The target was a DinB-like domain-containing protein from Streptomyces, possibly just one domain of it: MNDPTATVTERSAEQLLRLEELVGILTDAQYVHRPRDASGIAPHVRHCVDHYSAILAGADSGTVDYDRRTRGGVLERDRGAALARLANVRTRVSTMPPRALGYPVEVLTVVGADGAVARTRSTVGRELLFVSHHAVHHLAMIAPIARSLGVPVPPDFGYAPATLAAGAGPAPA

The starting binder was a 115-residue nanobody: QLQLVESGGGLVQAGGSMRLSCAASRNVVGGAMGWHRQAPGKQRELVAKIRDGITNYADSVKGRFTISRDNTKNTVYLQMNSLKVEDTAVYYCAAALVLYNETYWGQGTQVTVSS

Modelled complex:
């Protein structure tokens, strides 16, 4: 059933779907809620969207720039817009041809306060894996915020796949 | 939690057409939605499902039934054409959410096809 060479797109799409479904069960007020002295759910969702969008753009152009982002925009203020963007990104990930995972990309990263940019070589598949792993951090931050608002968040939300496979995840309810 | 409400069932003559609707109480974006049916004395069987615009149909209804989805209305539709007496059943709307690993069901709507 499972094809190991195609699993990175399947796992990324599943992660995005879980996030999309979580955002879907929130109210508009819960989505934009800002805890005192902390980030809310919406900025974490935007971070996930920005990273996935960067690799999707990079798959087309050959260049991935994770530092190009828009803060405080509609994704952080409007749950409907966030849902639409999550669905779009998830669909583009899930329909990526398996051959595209091997395509080369150049990754641009700001490495100094003076604005110096490093360029490194990678592949679409390697970067998609990085983006999916990076997103786990944001899901882990979303989970306690959502629970504090009374949202029923599954215990395994925000755990890395390797952690769950090793049995180091949350105890079963 | 999530409630699914079917409408559009009833009595129709063989060869006729009918459209079922299923309204979800909240957005199920990304989740799979579909229709199952259960005829008297039979097990519930999948009729059609849709996820991300990709459709799947039981062989017995392929070419006659069409599933579609309007995400702006949280509604999935089943257009049933060229109906046969064998299509007589209670039709159930279903939605699957990966977040909870759960399937949600409607109450069902009766479709009766008379000869």
């Amino acid at each position: 059933m499972n094809d190991p060479t195609a699993t990175v797109t399947e796992r990324s799409a599943e992660q995005l779907l879980r996030l999309e479904e979580l955002v879907g069960i929130l109210t508009d007020a819960q989505y934009v809620h800002r805890p005192r002295d902390a980030s809310g759910i919406a900025p974490h969702v935007r971070h996930c969207v920005d990273h996935y969008s960067a690799i999707l753009a990079g798959a087309d152009s050959g260049t991935v720039d994770y530092d190009r982002r828009t803060r405080g925009g509609v994704l952080e203020r409007d749950r409907g817009a966030a849902l639409a963007r999550l669905a779009n990104v998830r669909t583009r990930v899930s329909t990526m041809p398996p051959r595209a995972l091997g395509y080369p990309v150049e990754v641009l990263t700001v490495v100094g306060a003076d604005g110096a940019v490093a360029r490194t070589r990678s592949t679409v598949g390697r970067e998609l894996l990085f983006v999916s792993h990076h997103a786990v951090h944001h899901l882990a931050m979303i989970a306690p915020i959502a629970r504090s608002l009374g949202v029923p968040v599954p215990p395994d939300f925000g755990y890395a796949p390797a952690t769950l496979a090793a049995g180091a995840g949350p105890a079963p309810a | 939690q999530l409630q699914l409400v079917e409408s559009g069932g009833g009595l129709v003559q063989a060869g006729g057409s009918m459209r079922l609707s299923c309204a979800a109480s909240r957005n199920v974006v990304g989740g799979a939605m579909g229709w199952h049916r259960q005829a008297p004395g039979k097990q519930r069987e999948l009729v059609a499902k849709i996820r991300d615009g990709i459709t799947n149909y039981a062989d017995s209804v392929k070419g006659r039934f069409t599933i579609s989805r309007d995400n702006t209305k949280n509604t999935v539709y089943l257009q049933m054409n060229s109906l046969k007496v064998e299509d007589t059943a209670v039709y159930y709307c279903a939605a699957a959410l990966v977040l909870y690993n759960e399937t949600y069901w409607g109450q069902g709507t009766q479709v009766t096809v008379s000869s």

The site combined a helical surface, including target residues L17, R18, E21, L22, I25, L83 and R90, with a nonpolar loop patch of P152, P154 and F157. The nanobody reached it through R26 in CDR1, D52 in CDR2, and L97 to Y100 in CDR3. Numbering runs sequentially along each chain, not by an antibody scheme. All structures and binding outcomes here are computed predictions, not measurements.

The first variant paired the binder swaps R26V and G30D, and predicted binding was reduced. R26 had hydrogen-bonded to the backbone of target I25, which a valine side chain cannot do. G30 had grazed target L17 and E20, so aspartate may have brought two negative charges together. The variant could not be placed reliably, leaving both explanations open.

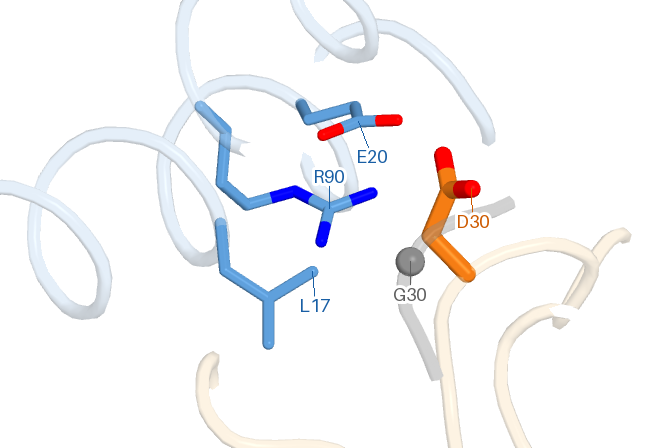
G30D beside target L17, E20 and R90, with the old residue in gray, the new one in orange and the target's residues in blue. Each close-up shows one of several predicted models, with close polar atoms joined by dashes; the discussion ignores those that don't recur across predictions.

Swapping in two lysines, V29K and G30K, gave a predicted loss. Both original residues had brushed target E20, so positive charge might seem a natural match. No dependable binding geometry emerged, however, perhaps because the loop had little room for long side chains or needed glycine's flexibility.

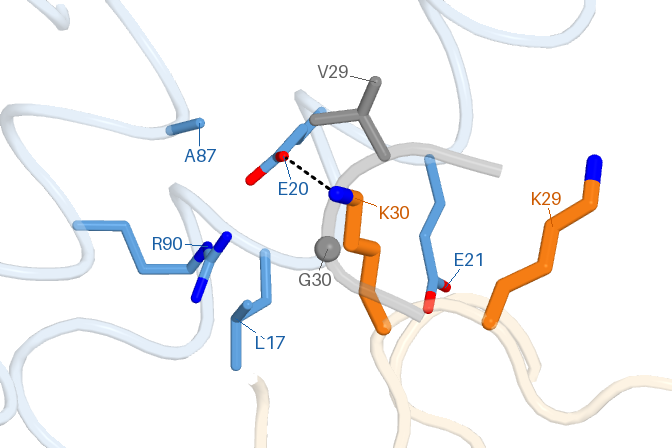
G30K and V29K near target L17, E20, E21 and R90.

A variant with N27W and Y100L was predicted to bind more weakly. N27 had only skimmed target L83, whereas Y100 had rested against I25, P152 and P154 and hydrogen-bonded to the P152 backbone. The tyrosine had more to lose, but an uncertain structure and two simultaneous swaps left the cause unsettled.

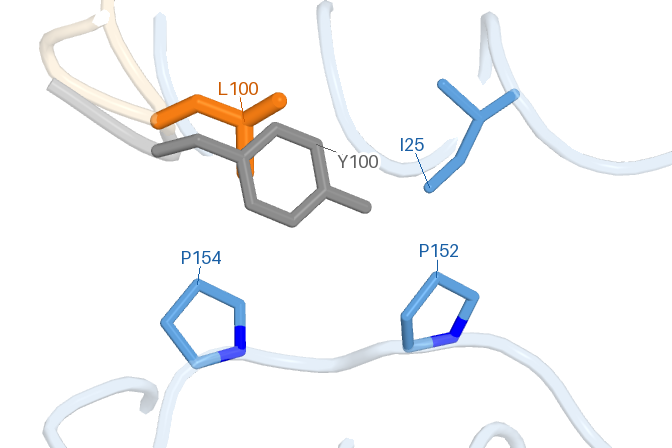
Y100L with target I25, P152 and P154, the variant laid onto the earlier design's pose.

R26H on its own improved predicted binding. Where arginine had hydrogen-bonded to the backbone of target I25, histidine lay against that residue. A compact ring may suit this nonpolar spot better than a long, flexible, charged chain. This variant became the best design so far.

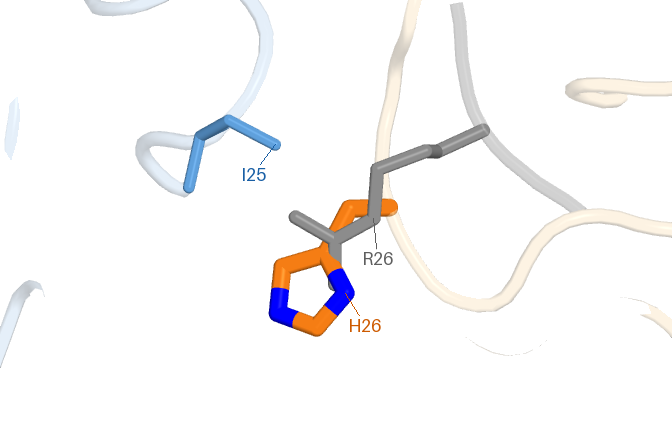
R26H next to target I25.

On that background, Y100L alone caused a large predicted loss, and the complex could no longer be modeled with confidence. Leucine is hydrophobic, but it lacks the flat ring that had met target I25, P152 and P154, and its side chain cannot hydrogen-bond to the P152 backbone. Aromatic rings often stack well on prolines, which may be part of tyrosine's advantage.

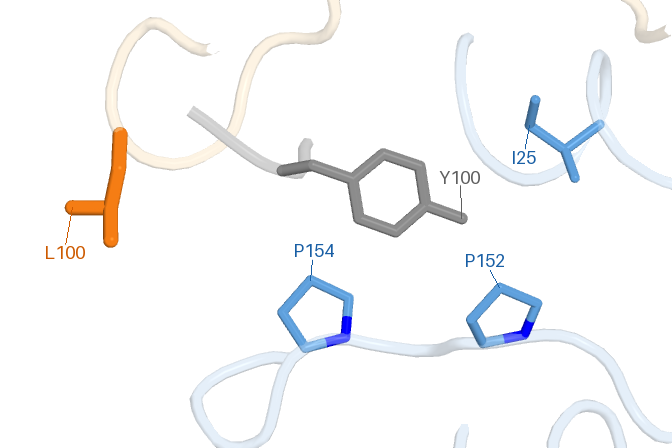
Y100L overlaid on the earlier design's pose, beside target I25, P152 and P154.

Combining G31R with L99I sharply reduced predicted binding. G31 had made only glancing contact with target E21. L99 had nestled among R18, E21, L22, P154 and F157, with its backbone hydrogen-bonded to R18 and E21. Isoleucine branches closer to the backbone and might fit that pocket poorly, or the arginine might crowd the interface. The modeled structure was too uncertain to say.

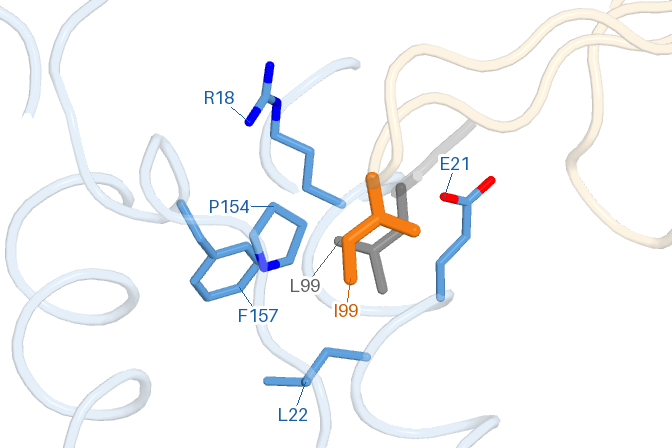
L99I among target R18, E21, L22, P154 and F157.

With Y100V, the nanobody was predicted to bind far more weakly and had no clear position on the target. Valine is short and has no hydroxyl, so it probably could replace neither tyrosine's reach across target I25, P152 and P154 nor its hydrogen bond.

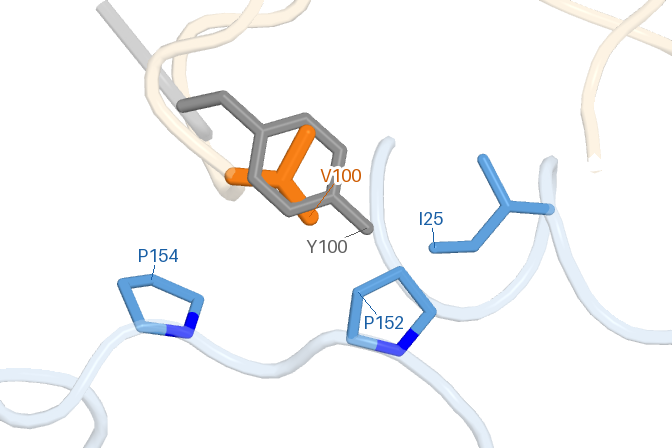
Y100V facing target I25, P152 and P154.

The neighboring swaps G31A and A32E produced a predicted gain. The contacts did not explain it: binder position 31 only brushed target E21 before and after, and position 32 had no lasting contact in either form. An effect on the loop's shape or stiffness was possible. Both swaps joined H26 in the best design so far.

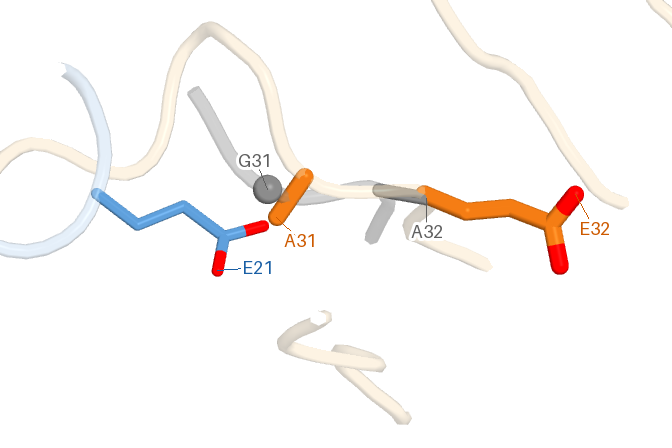
G31A and A32E with target E21.

D52L brought a steep predicted loss. The binder's aspartate had formed a salt bridge with target R90, and leucine, though similar in shape, has no charge to offer an arginine. The variant had no trustworthy placement, suggesting that this ion pair helped hold the nanobody in position.

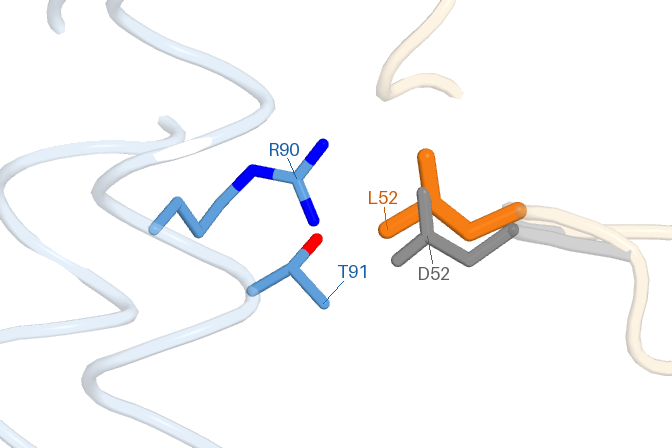
D52L near target R90 and T91, with the variant set onto the earlier design's pose.

When A31S came together with Y100I, predicted binding was greatly reduced. A31 had scarcely met target E21, while Y100 had still contacted P152 and P154 and bonded to the P152 backbone. The new contacts could not be established. The result fit the other losses at position 100, although the serine may have contributed.

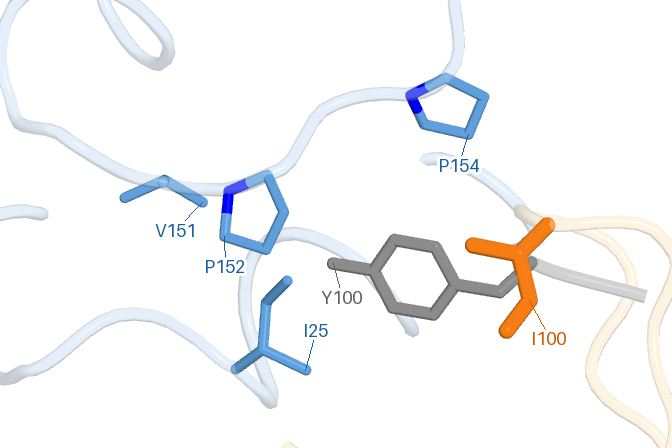
Y100I beside target I25, V151, P152 and P154.

The H26E variant was predicted to bind much more weakly, with no convincing arrangement of the two proteins. Histidine had leaned on target I25, and a charged carboxylate is probably a poor partner for that hydrocarbon side chain. The acidic target residues E20 and E21 may also have made extra negative charge unwelcome.

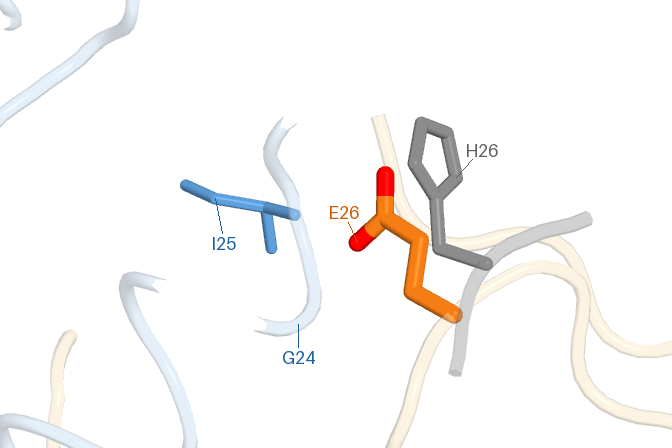
H26E alongside target G24 and I25.

Making D52S and Y100L together led to a large predicted loss and an unreliable model of the complex. The pair removed both the charge that had met target R90 and the tyrosine that had engaged P152 and P154. Y100L had already been very costly alone, so this said little about serine at position 52.

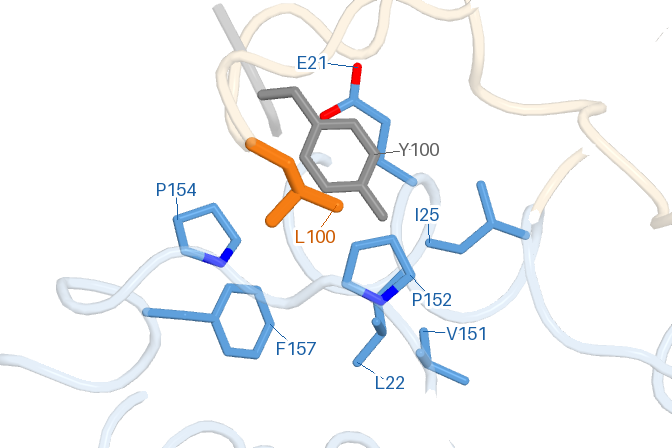
Y100L with surrounding target residues, including I25, P152, P154 and F157.

With N27I and E102K, the nanobody was predicted to bind more tightly. In the preceding best design, N27 had touched target G24 and L83 and shared a backbone-to-backbone hydrogen bond with G24. Isoleucine kept only the L83 contact, but plausibly made a better nonpolar partner for it. Position 102 had no persistent contact either way, though reversing its charge might have favored the site's glutamates from a distance. Neither swap was tried alone, and both were carried into the best design so far.

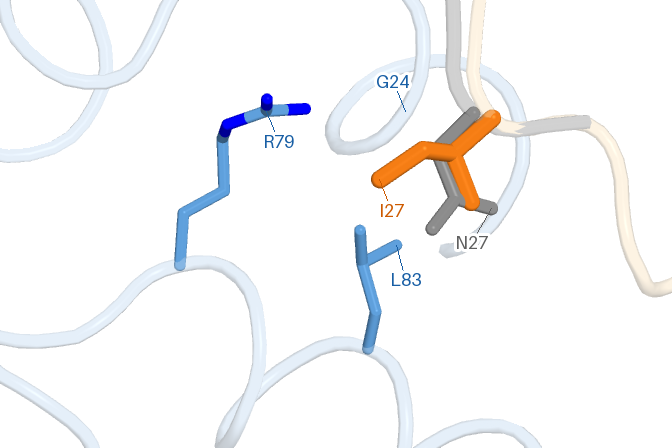
N27I near target G24, R79 and L83.

L99T reduced predicted binding by a wide margin. Threonine still touched target R18, E21, P154 and F157 and made hydrogen bonds with R18 and E21, but it no longer reached L22. Nearby, binder V98 lost contact with target R18, while binder Y100 gained contact with I25. Polar bonds apparently could not compensate for a less completely filled hydrophobic pocket.

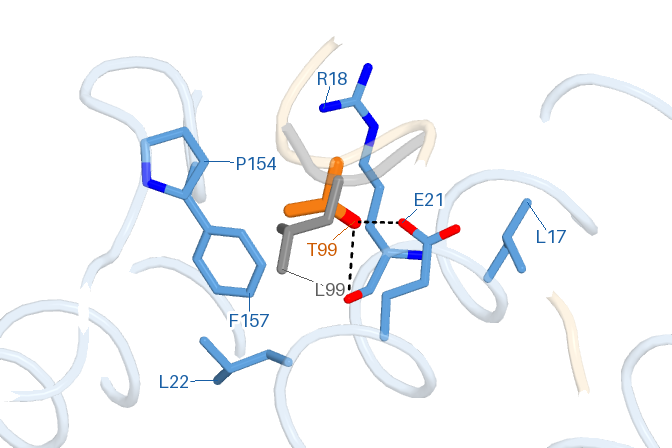
L99T amid target R18, E21, L22, P154 and F157.

Two arginine swaps, H26R and V98R, resulted in a predicted loss. R26 kept histidine's contact with target I25 and added a hydrogen bond to its backbone. R98 stayed against L17 and formed a salt bridge with E14, while trading valine's packing against R18 for a backbone hydrogen bond. These contacts offered no obvious reason for the loss, though arginine had already fared worse than histidine at position 26.

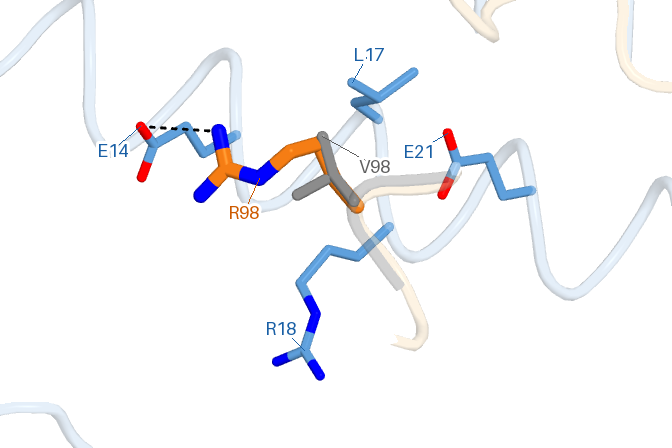
V98R with target E14, L17, R18 and E21.

V98I left predicted binding essentially unchanged. Isoleucine preserved valine's contacts with target L17 and R18 and its backbone hydrogen bond to E21, and it also reached E14. Binder L99, however, stopped packing against R18, which may have offset any benefit. The best design so far kept its valine.

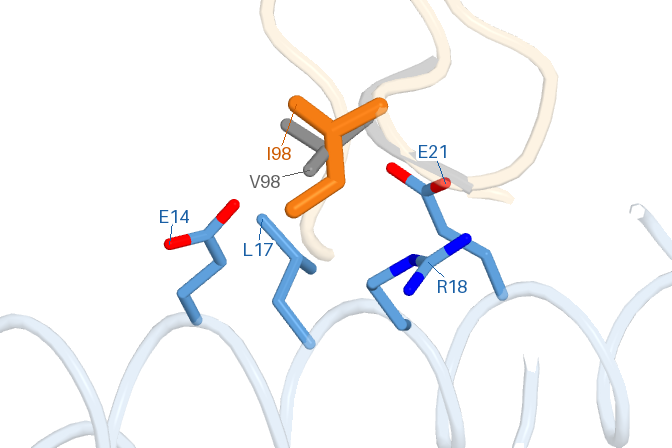
V98I beside target E14, L17, R18 and E21.

The single swap L99E gave a large predicted loss, and the nanobody no longer settled into a definite position. Leucine had sat against the nonpolar target residues L22, P154 and F157, as well as R18 and E21. Burying a carboxylate there, next to the negative charge of E21, was probably too costly even with R18 nearby.

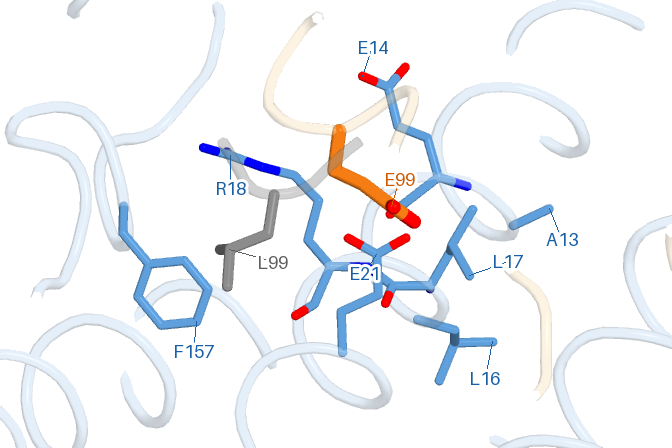
L99E near target L17, R18, E21 and F157, with the variant superimposed on the earlier design's pose.

A variant carrying I27L and Y100N was predicted to bind far more weakly. L27 stayed against target L83 and restored the backbone hydrogen bond with G24. N100 lost tyrosine's hold on P152 and only grazed P154. That made Y100N the likelier cause, suggesting that a small polar side chain could not stand in for the ring.

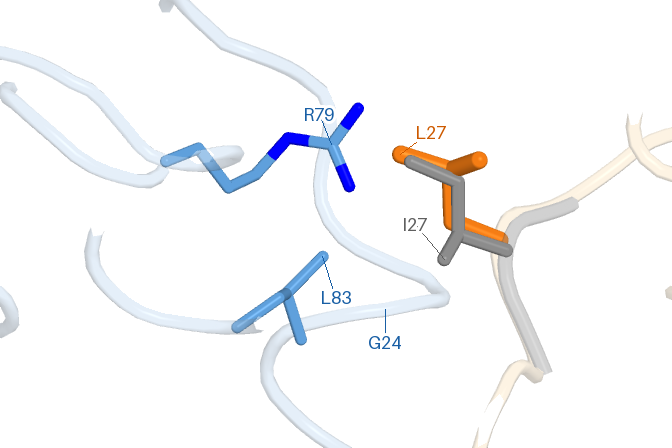
I27L next to target G24, R79 and L83.

The best design overall carried R26H, N27I, G31A, A32E and E102K. It had a confidently modeled interface and was predicted to bind far more tightly than the starting nanobody.

Its sequence was: QLQLVESGGGLVQAGGSMRLSCAASHIVVGAEMGWHRQAPGKQRELVAKIRDGITNYADSVKGRFTISRDNTKNTVYLQMNSLKVEDTAVYYCAAALVLYNKTYWGQGTQVTVSS

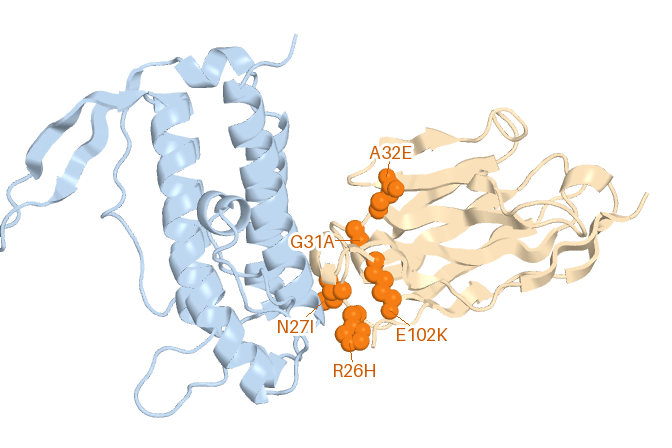
The whole final complex, with the target in pale blue, the binder in pale orange and the side chains that differ from the start as orange spheres.

Against this target, the predictions favor an interface built around binder L99, Y100 and D52. Position 99 prefers a leucine that fills the pocket by target L22, P154 and F157. Threonine fell short there, and so did glutamate. Position 100 prefers a tyrosine that lies against the two prolines and bonds to the P152 backbone, while position 52 prefers a negative charge facing R90. Binder L97 and V98 add support along the helix, where target E21 hydrogen-bonds to the CDR3 backbone, and isoleucine serves about as well as valine at 98.

In CDR1, the predictions favor histidine at 26 against target I25. A nonpolar residue at 27 against L83 may also help, though that swap, like those at 31, 32 and 102, gained only as part of a pair. The changes to avoid are smaller, nonaromatic residues at 100, polar or charged residues at 99, loss of the charge at 52, glutamate at 26 and, less certainly, charged replacements for G30.